# Substitutions in a nanobody against a Kribbella N-acetyltransferase

The target was an N-acetyltransferase from the bacterium Kribbella, an enzyme of the family that moves acetyl groups from acetyl-coenzyme A onto other molecules. The sequence used may be one domain of the full protein.

Target sequence: MRLATLDDAAALADAYTRSWDHLQRWEPARPSNWFTAEGQRSRLAAALEGLASGRSVPWLLASGDRIVGAVTLSDIVPGPFRNAHLGYWLAADAVGRGLMTMAVEAAAEIADTELKLHRLQASVFVHNAASHAVLERTGFTQIGFAPNYLYIGGRWQDSNLFQRILNDRAPGT

The binder was a nanobody, a single antibody domain that meets its target through three variable loops (CDR1, CDR2 and CDR3), here with help from the framework.

Starting nanobody sequence: DVQLQASGGGSVQAGGSLRLSCVASQNISDIYFMGWYRQVPGSQRERVALIAGDVTLLAGSVEGRFTISRDNAKNSIYLQMNNLKPEDSAVYYCRAMSRRNYWGQGTQVTVSS

Folding the sequences together gives this model.
């Protein structure tokens, strides 16, 4: 797991192209340039601006030259909230059920010890059992249900809401 | 239950190498991931390297110097530590994550300048 760079655009477009039949059930509709190197370069440029401003962290999972998944912290809020949203996906050809569990645990440890965050939150489409399992294995607790949360597969889909409390430190420690 | 036995620590001069080994008591196919953490007294354990299948994650401070590997036949993971620096001195702990977190007893690594 490493930070994304602009040089990852072609490999990321390829990973989405190889994985879209698997991912489209769980993800919002994407513009056609999502599957091109040029489109991914533009998206990566925006993500790297978020990294520079401390509002997001875009990690990639790589096996050799291939991108096999991603983990993202977004909407990072400092102060008394010290929270981030967690999102992730895994390519269809990735091996081992432990890969995303490992990546999410590493992201949570970085959020806790390096970013000094207090809390992570995530939302999971109610029918995505694999994503639920990853969150449960990595110490997330369900805190609610959000009807009509995201537009996926031509309708507004229900999601379960999760959080993980990373520490009990006072802000600024 | 998974039991972990870590070994291979010791003292070495800066620039030297060590290889840590961790043996799991059961087939590592039931384990989500394994890895190495280190701890200096008075600090939290920090992640050094993780492995799941053929995918590895290395902390930035050790990237290019350390390599994590596995041998499923021996239920083992290894940490090859090259170009060691005094700041690498710590107790190194093996971890296995399955339904629970399992930790080894630790092995001391000491790097003198």
């Amino acid at each position: 797991m490493r930070l994304a760079t602009l040089d990852d655009a072609a490999a990321l477009a390829d990973a989405y192209t190889r994985s879209w039949d698997h991912l489209q059930r769980w993800e919002p509709a994407r513009p056609s340039n999502w599957f091109t190197a040029e489109g991914q370069r533009s998206r990566l440029a925006a993500a790297l601006e978020g990294l520079a401003s401390g509002r997001s962290v875009p990690w990639l999972l790589a096996s050799g030259d291939r991108i096999v998944g991603a983990v993202t912290l977004s909407d990072i809020v400092p102060g008394p909230f010290r929270n981030a949203h967690l999102g992730y996906w895994l390519a269809a050809d990735a091996v081992g059920r432990g890969l995303m569990t490992m990546a999410v645990e590493a992201a949570a440890e970085i959020a806790d010890t390096e970013l000094k965050l207090h809390r992570l939150q995530a939302s999971v489409f109610v029918h995505n059992a694999a994503s639920h399992a990853v969150l449960e294995r990595t110490g997330f607790t369900q805190i609610g249900f959000a009807p009509n949360y995201l537009y996926i597969g031509g309708r507004w889909q229900d999601s379960n809401l999760f959080q993980r409390i990373l520490n009990d430190r006072a802000p600024g420690t | 239950d998974v039991q972990l036995q870590a070994s291979g620590g010791g003292s070495v001069q800066a620039g030297g190498s060590l290889r840590l080994s961790c043996v799991a008591s059961q087939n590592i196919s039931d384990i989500y991931f394994m890895g190495w953490y280190r701890q200096v007294p008075g600090s939290q354990r920090e992640r050094v390297a993780l492995i799941a299948g053929d995918v590895t994650l290395l902390a930035g401070s050790v990237e290019g110097r350390f390599t994590i590997s596995r041998d499923n036949a021996k239920n083992s993971i290894y940490l090859q530590m090259n170009n060691l620096k005094p700041e690498d001195s710590a107790v190194y702990y093996c971890r296995a994550m399955s339904r629970r977190n399992y930790w080894g007893q630790g092995t001391q690594v000491t790097v003198s300048s």

Residues are numbered sequentially along each chain. In the starting model, the nanobody sat across a target helix bearing T101, M102, E105, A106 and E109. From CDR1, Y32 packed on T101 and R137 and hydrogen-bonded to R137, while F33 lay against T101, M102 and E105. CDR2 ran along a more nonpolar stretch: L50 and A52 met M102, A52 also met G98, V55 met L99, and L57 met M1 and M102. Charge gathered at the acidic end, where R95 of CDR3 formed salt bridges with E105 and E109, and framework R47 formed another with E109. Framework Y37 hydrogen-bonded to E109.

Both the structures and the effects on binding described here are computed estimates, and none has been tested by experiment. The starting design served as the first parent sequence; a substitution predicted to improve binding was carried forward, and any other was set aside.

1. The first variant carried L57M in the binder, which was predicted to give binding equivalent to that of the parent sequence. Position 57 is in CDR2, where the leucine packed on the target's M1 and M102. The methionine packed on the same two residues. Both side chains are nonpolar and similar in size, which probably explains why the exchange made so little difference. L57 was retained.

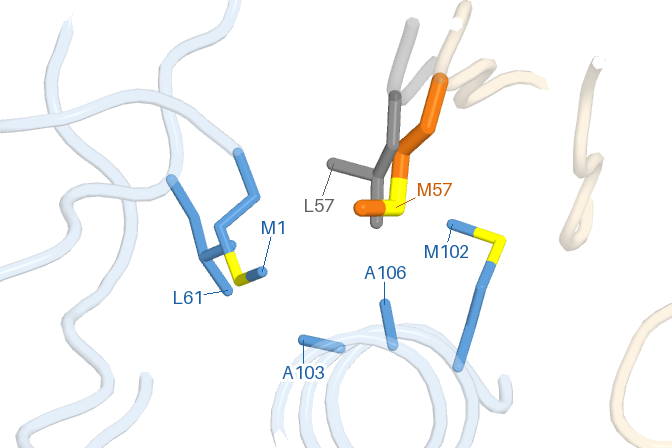
Close-up of L57M, with the old side chain in gray, the new one in orange, and target residues M1, L61, M102, A103 and A106 in blue. Here and below, any dashes link polar atoms that lie close in one sampled model; a bond that most other predictions lack is treated as absent in the text.

2. Were the binder to take on L50F, the predicted result would be a large loss of binding. L50, also in CDR2, packed on the target's M102. With phenylalanine there, the model no longer placed the nanobody on the target with confidence, so no new contacts can be read. The larger, rigid ring may have been too bulky for a space that leucine filled. The parent sequence kept L50.

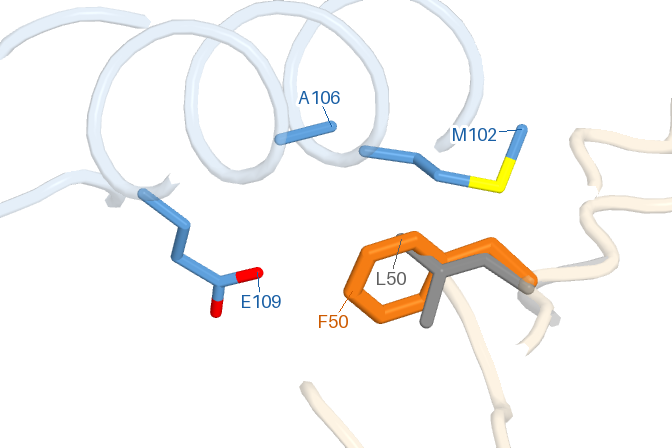
Close-up of L50F, with the variant laid onto the earlier design's pose and target residues M102, A106 and E109 shown.

3. The next variant carried S29F, and the binder was now predicted to bind the target more readily. Residue 29 is in CDR1, a few positions before Y32 and F33. Neither the serine nor the phenylalanine held a steady contact with the target, so the interface does not explain the gain. An indirect effect through the loop is possible, but nothing in the contacts shows it. S29F was carried forward into the parent sequence.

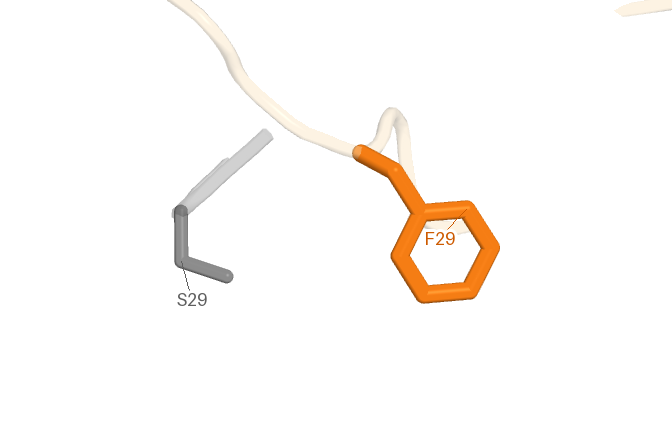
Close-up of S29F, with the old binder laid onto the new pose; no target residue is close enough to be drawn.

4. For binding to the target, F33V was predicted to be severely harmful. F33 is in CDR1, and its ring packed on T101, M102 and E105 of the target helix. Valine is smaller and has no ring, and the modeled complex lost its confident placement. The likeliest reason is that valine could not replace the broad aromatic surface. F33 stayed.

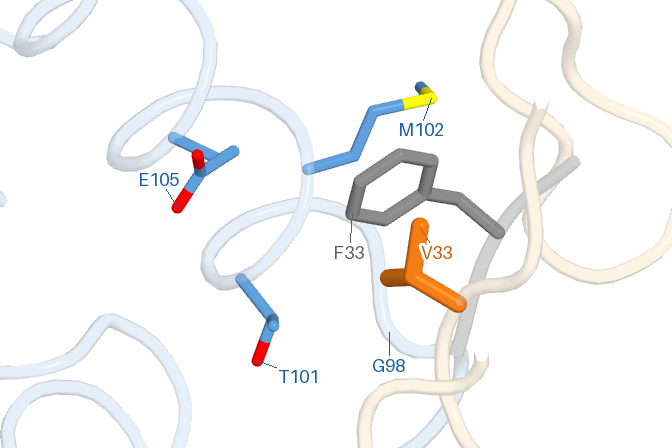
Close-up of F33V, with target residues G98, T101, M102 and E105 shown.

5. Consider F33L at the same CDR1 position. Relative to the parent sequence, the affinity of this binder for the target was predicted to be greatly lowered. Leucine is larger than valine and just as nonpolar, yet the model gave no dependable position for the nanobody against T101, M102 and E105. This suggests that greasy character alone was not enough here and that the flat ring itself mattered. The parent sequence was unchanged.

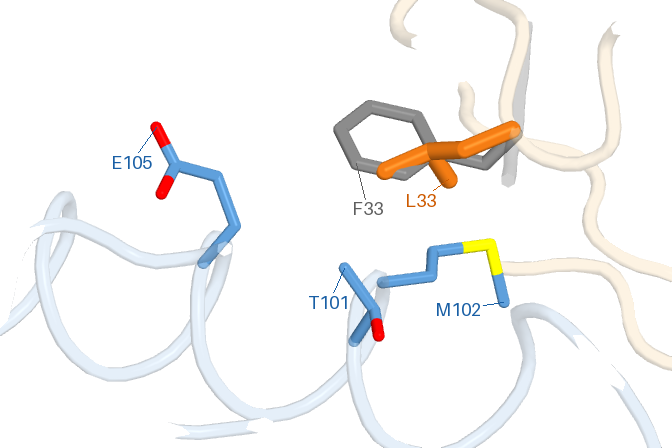
Close-up of F33L, with the variant laid onto the earlier design's pose and target residues T101, M102 and E105 shown.

6. The complex formed by the target and the binder bearing F33I was predicted to be much looser than with the parent sequence. Isoleucine, like leucine, is nonpolar but not aromatic. Once more the ring that had covered T101, M102 and E105 was gone, and the modeled pose could not be trusted. The inference drawn from leucine and valine fits this variant too: the site appeared to need an aromatic side chain. F33 was kept.

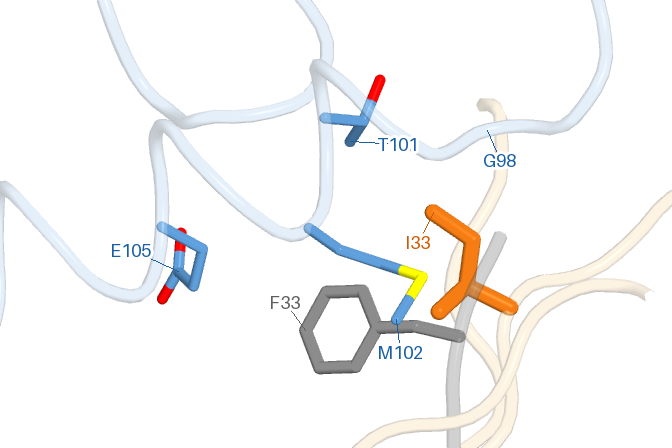
Close-up of F33I, with target residues G98, T101, M102 and E105 shown.

7. R95I in the binder, when compared with the parent sequence, was predicted to produce much looser binding. R95 is in CDR3, and its positive charge formed salt bridges with two acidic residues of the target helix, E105 and E109. Isoleucine carries no charge and cannot form either one. Leaving two glutamates without that partner probably accounts for the loss of a confident pose. R95 remained in the parent sequence.

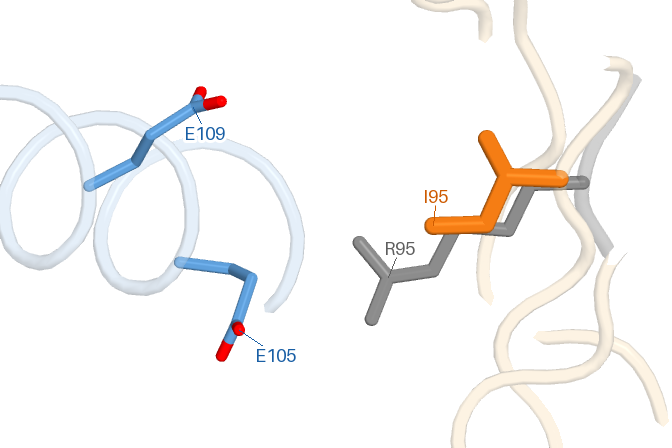
Close-up of R95I, with target residues E105 and E109 shown.

8. Were the binder to take on R95N, the predicted result would be a large loss of binding. Asparagine is polar, so it could in principle form hydrogen bonds, but it is neutral and much shorter than arginine. The nanobody was not reliably placed in this model either. Polarity without charge was apparently a poor substitute opposite E105 and E109. R95 was left in place.

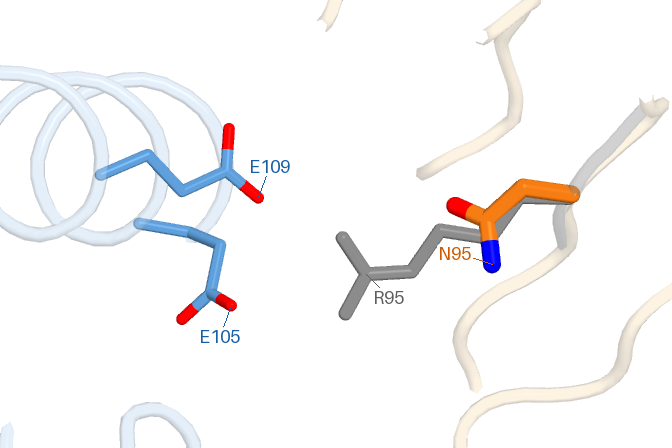
Close-up of R95N, with the variant laid onto the earlier design's pose and target residues E105 and E109 shown.

9. The next variant carried L57N, and the binder was now predicted to bind the target less readily. In the parent model of this stage, L57 in CDR2 packed on the target's M1, and the asparagine still did. Elsewhere, the binder's R47 gained a salt bridge with E114, and its L50 gained packing on A106. Those additions evidently did not compensate. Asparagine's polar side chain is probably a weaker partner than leucine for the nonpolar M1. L57 was retained.

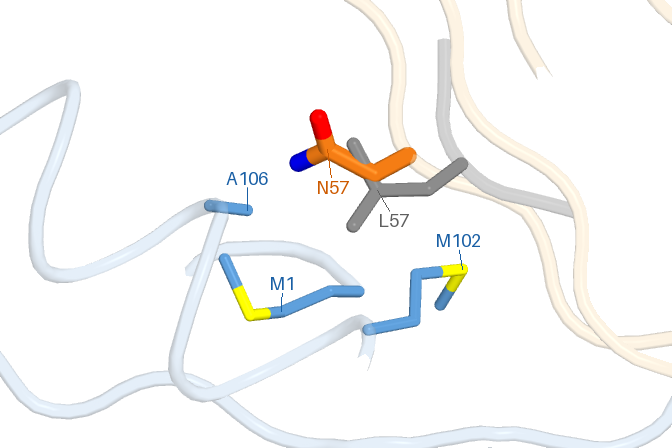
Close-up of L57N, with target residues M1, M102 and A106 shown.

10. For binding to the target, L57G was predicted to be severely harmful. Glycine has no side chain beyond a hydrogen, so it had nothing with which to replace leucine's packing on M1. It also makes a backbone more flexible, which may have unsettled this part of CDR2. The model did not settle on a convincing arrangement, so the two effects cannot be separated. The parent sequence kept L57.

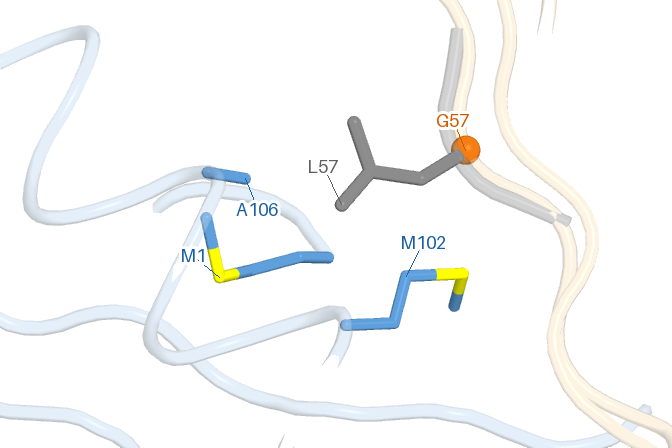
Close-up of L57G, with the variant laid onto the earlier design's pose and target residues M1, M102 and A106 shown.

11. Consider Y32S in CDR1. Relative to the parent sequence, the affinity of this binder for the target was predicted to be greatly lowered. Y32 had packed on T101 and R137 and hydrogen-bonded to R137; the serine kept only the packing on T101. The binder's A52 gained packing on G98, while its R47 lost packing on I110. Serine is polar but small, and probably could not reach R137 as the tyrosine did. Y32 was kept.

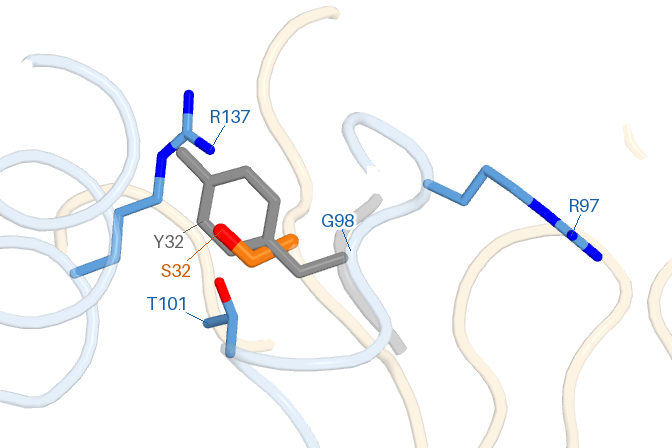
Close-up of Y32S, with target residues R97, G98, T101 and R137 shown.

12. The complex formed by the target and the binder bearing M97K was predicted to be tighter than with the parent sequence. Position 97 is in CDR3, where the methionine made only glancing contact with the target's R137. The lysine side chain instead hydrogen-bonded to the backbone of R137, and the binder's Y32 gained packing on G98. A polar anchor in place of a marginal contact is a reasonable explanation. M97K joined S29F in the parent sequence.

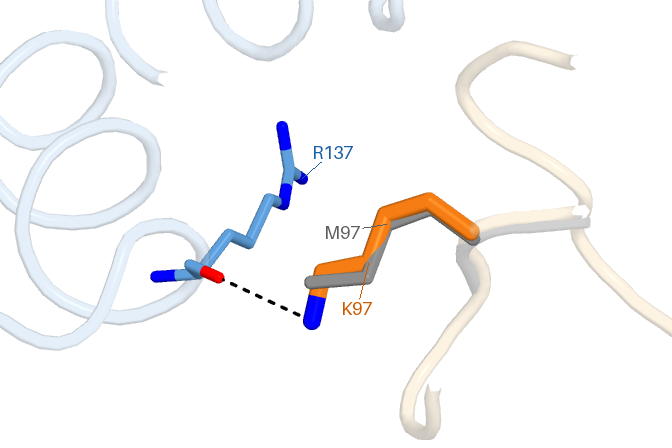
Close-up of M97K, with target residue R137 shown.

13. Y32L and I51N, made together in the binder, were predicted to produce much looser binding than the parent sequence. In CDR1, Y32 packed on R97, G98, T101 and R137 and hydrogen-bonded to R137. The leucine still packed on G98, T101 and R137, but lost R97 and the hydrogen bond, which a nonpolar side chain cannot make. In CDR2, residue 51 touched M102 only lightly before and after. The lost hydrogen bond is a plausible cause, but the pair was not separated, so I51N may have contributed. Neither was carried forward.

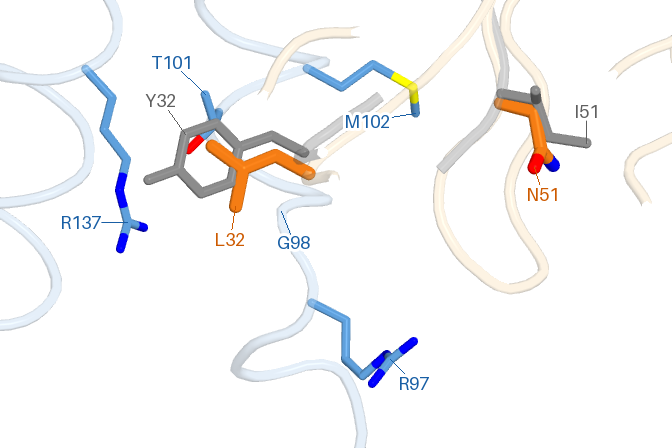
Close-up of Y32L and I51N, with target residues R97, G98, T101, M102 and R137 shown.

14. Were the binder to take on A52M, the predicted result would be a large loss of binding. A52 is in CDR2, and its small side chain packed on the target's M102. Methionine is also nonpolar but considerably longer, and with it the model lost any confident docking. Crowding is the simplest inference, though without a reliable pose it cannot be confirmed. A52 stayed.

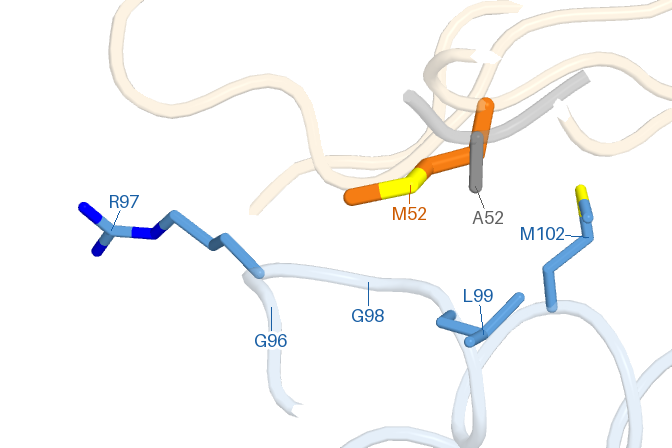
Close-up of A52M, with target residues G96, R97, G98, L99 and M102 shown.

15. The next variant carried G53D and V55F together, and the binder was now predicted to bind the target more readily. Both positions are in CDR2. G53 had made no steady contact with the target; D53 packed on R97 and formed a salt bridge with it, a natural match of opposite charges. V55 had packed on L99, and F55 covered both L99 and R97. A52 gained packing on G98, while Y32 lost its own. The two substitutions were not tested apart, so the gain belongs to the pair. Both were carried forward.

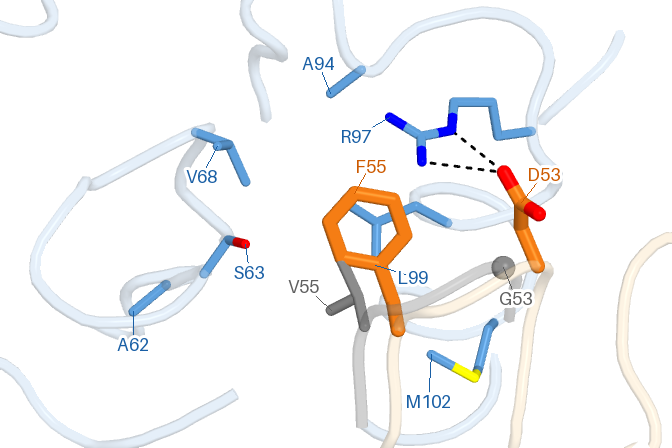
Close-up of V55F and G53D, with target residues A62, S63, V68, A94, R97, L99 and M102 shown.

16. For binding to the target, L57H was predicted to be inconsequential. In CDR2, the histidine kept leucine's packing on M1 and added a side-chain hydrogen bond to the backbone of M1. Elsewhere in the binder, R47 gained a salt bridge with E114, F55 gained packing on A62, and the backbone of T56 hydrogen-bonded to that of M1. Why these extra contacts brought no predicted gain is not clear from the model. L57 was retained.

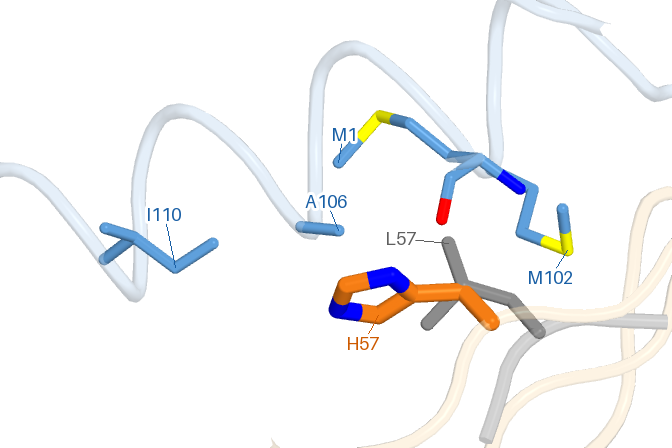
Close-up of L57H, with target residues M1, M102, A106 and I110 shown.

The best design overall was therefore the parent sequence left after the G53D and V55F pair, which combined S29F, G53D, V55F and M97K. Its predicted improvement over the starting design was large, and its modeled interface was confident.

Final nanobody sequence: DVQLQASGGGSVQAGGSLRLSCVASQNIFDIYFMGWYRQVPGSQRERVALIADDFTLLAGSVEGRFTISRDNAKNSIYLQMNNLKPEDSAVYYCRAKSRRNYWGQGTQVTVSS

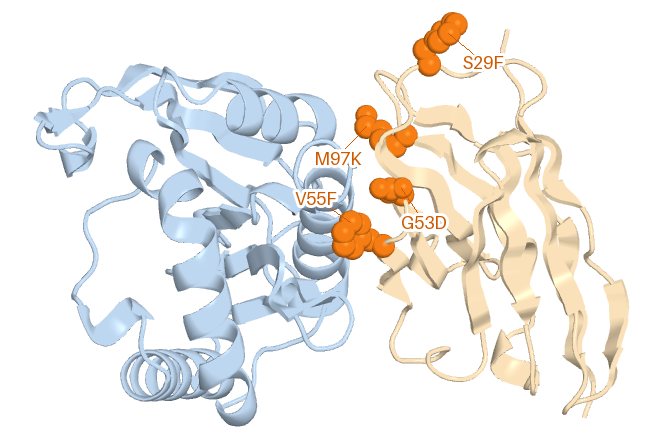
The whole final complex, with the target in pale blue, the binder in pale orange, and the side chains that differ from the start (S29F, G53D, V55F and M97K) as orange spheres.

What this target wants from a binder, as far as the predictions go, is an aromatic and charged core with a well-fitted nonpolar edge. At position 33 they favor phenylalanine against T101, M102 and E105; valine, leucine and isoleucine all fell far short. At position 95 they favor a positively charged arginine facing E105 and E109, and neither a nonpolar nor a neutral polar replacement sufficed. At position 32 they favor tyrosine, which both packs on R137 and hydrogen-bonds to it. Serine alone was poorly predicted, as was leucine, though leucine was tried only alongside I51N.

In CDR2, size appeared to matter. The predictions favor leucine at 50 and alanine at 52, and they warn against the bulkier phenylalanine and methionine tried there. Position 57 was more forgiving: leucine, methionine and histidine were predicted to be about equal beside M1, asparagine was worse, and glycine much worse. Around R97 and L99, an acidic residue at 53 with an aromatic one at 55 was favorable as a pair, with the share of each unknown. Unaltered D54 also formed a salt bridge with R97 in the final model.

At position 97, a lysine able to hydrogen-bond to the backbone of R137 was preferred to methionine. Phenylalanine at 29 was favored too, but with no contact to explain it, that result is a weaker guide for other designs. R47 and Y37, which both engaged E109 in the final model, were never varied, so their importance is only suggested by their contacts.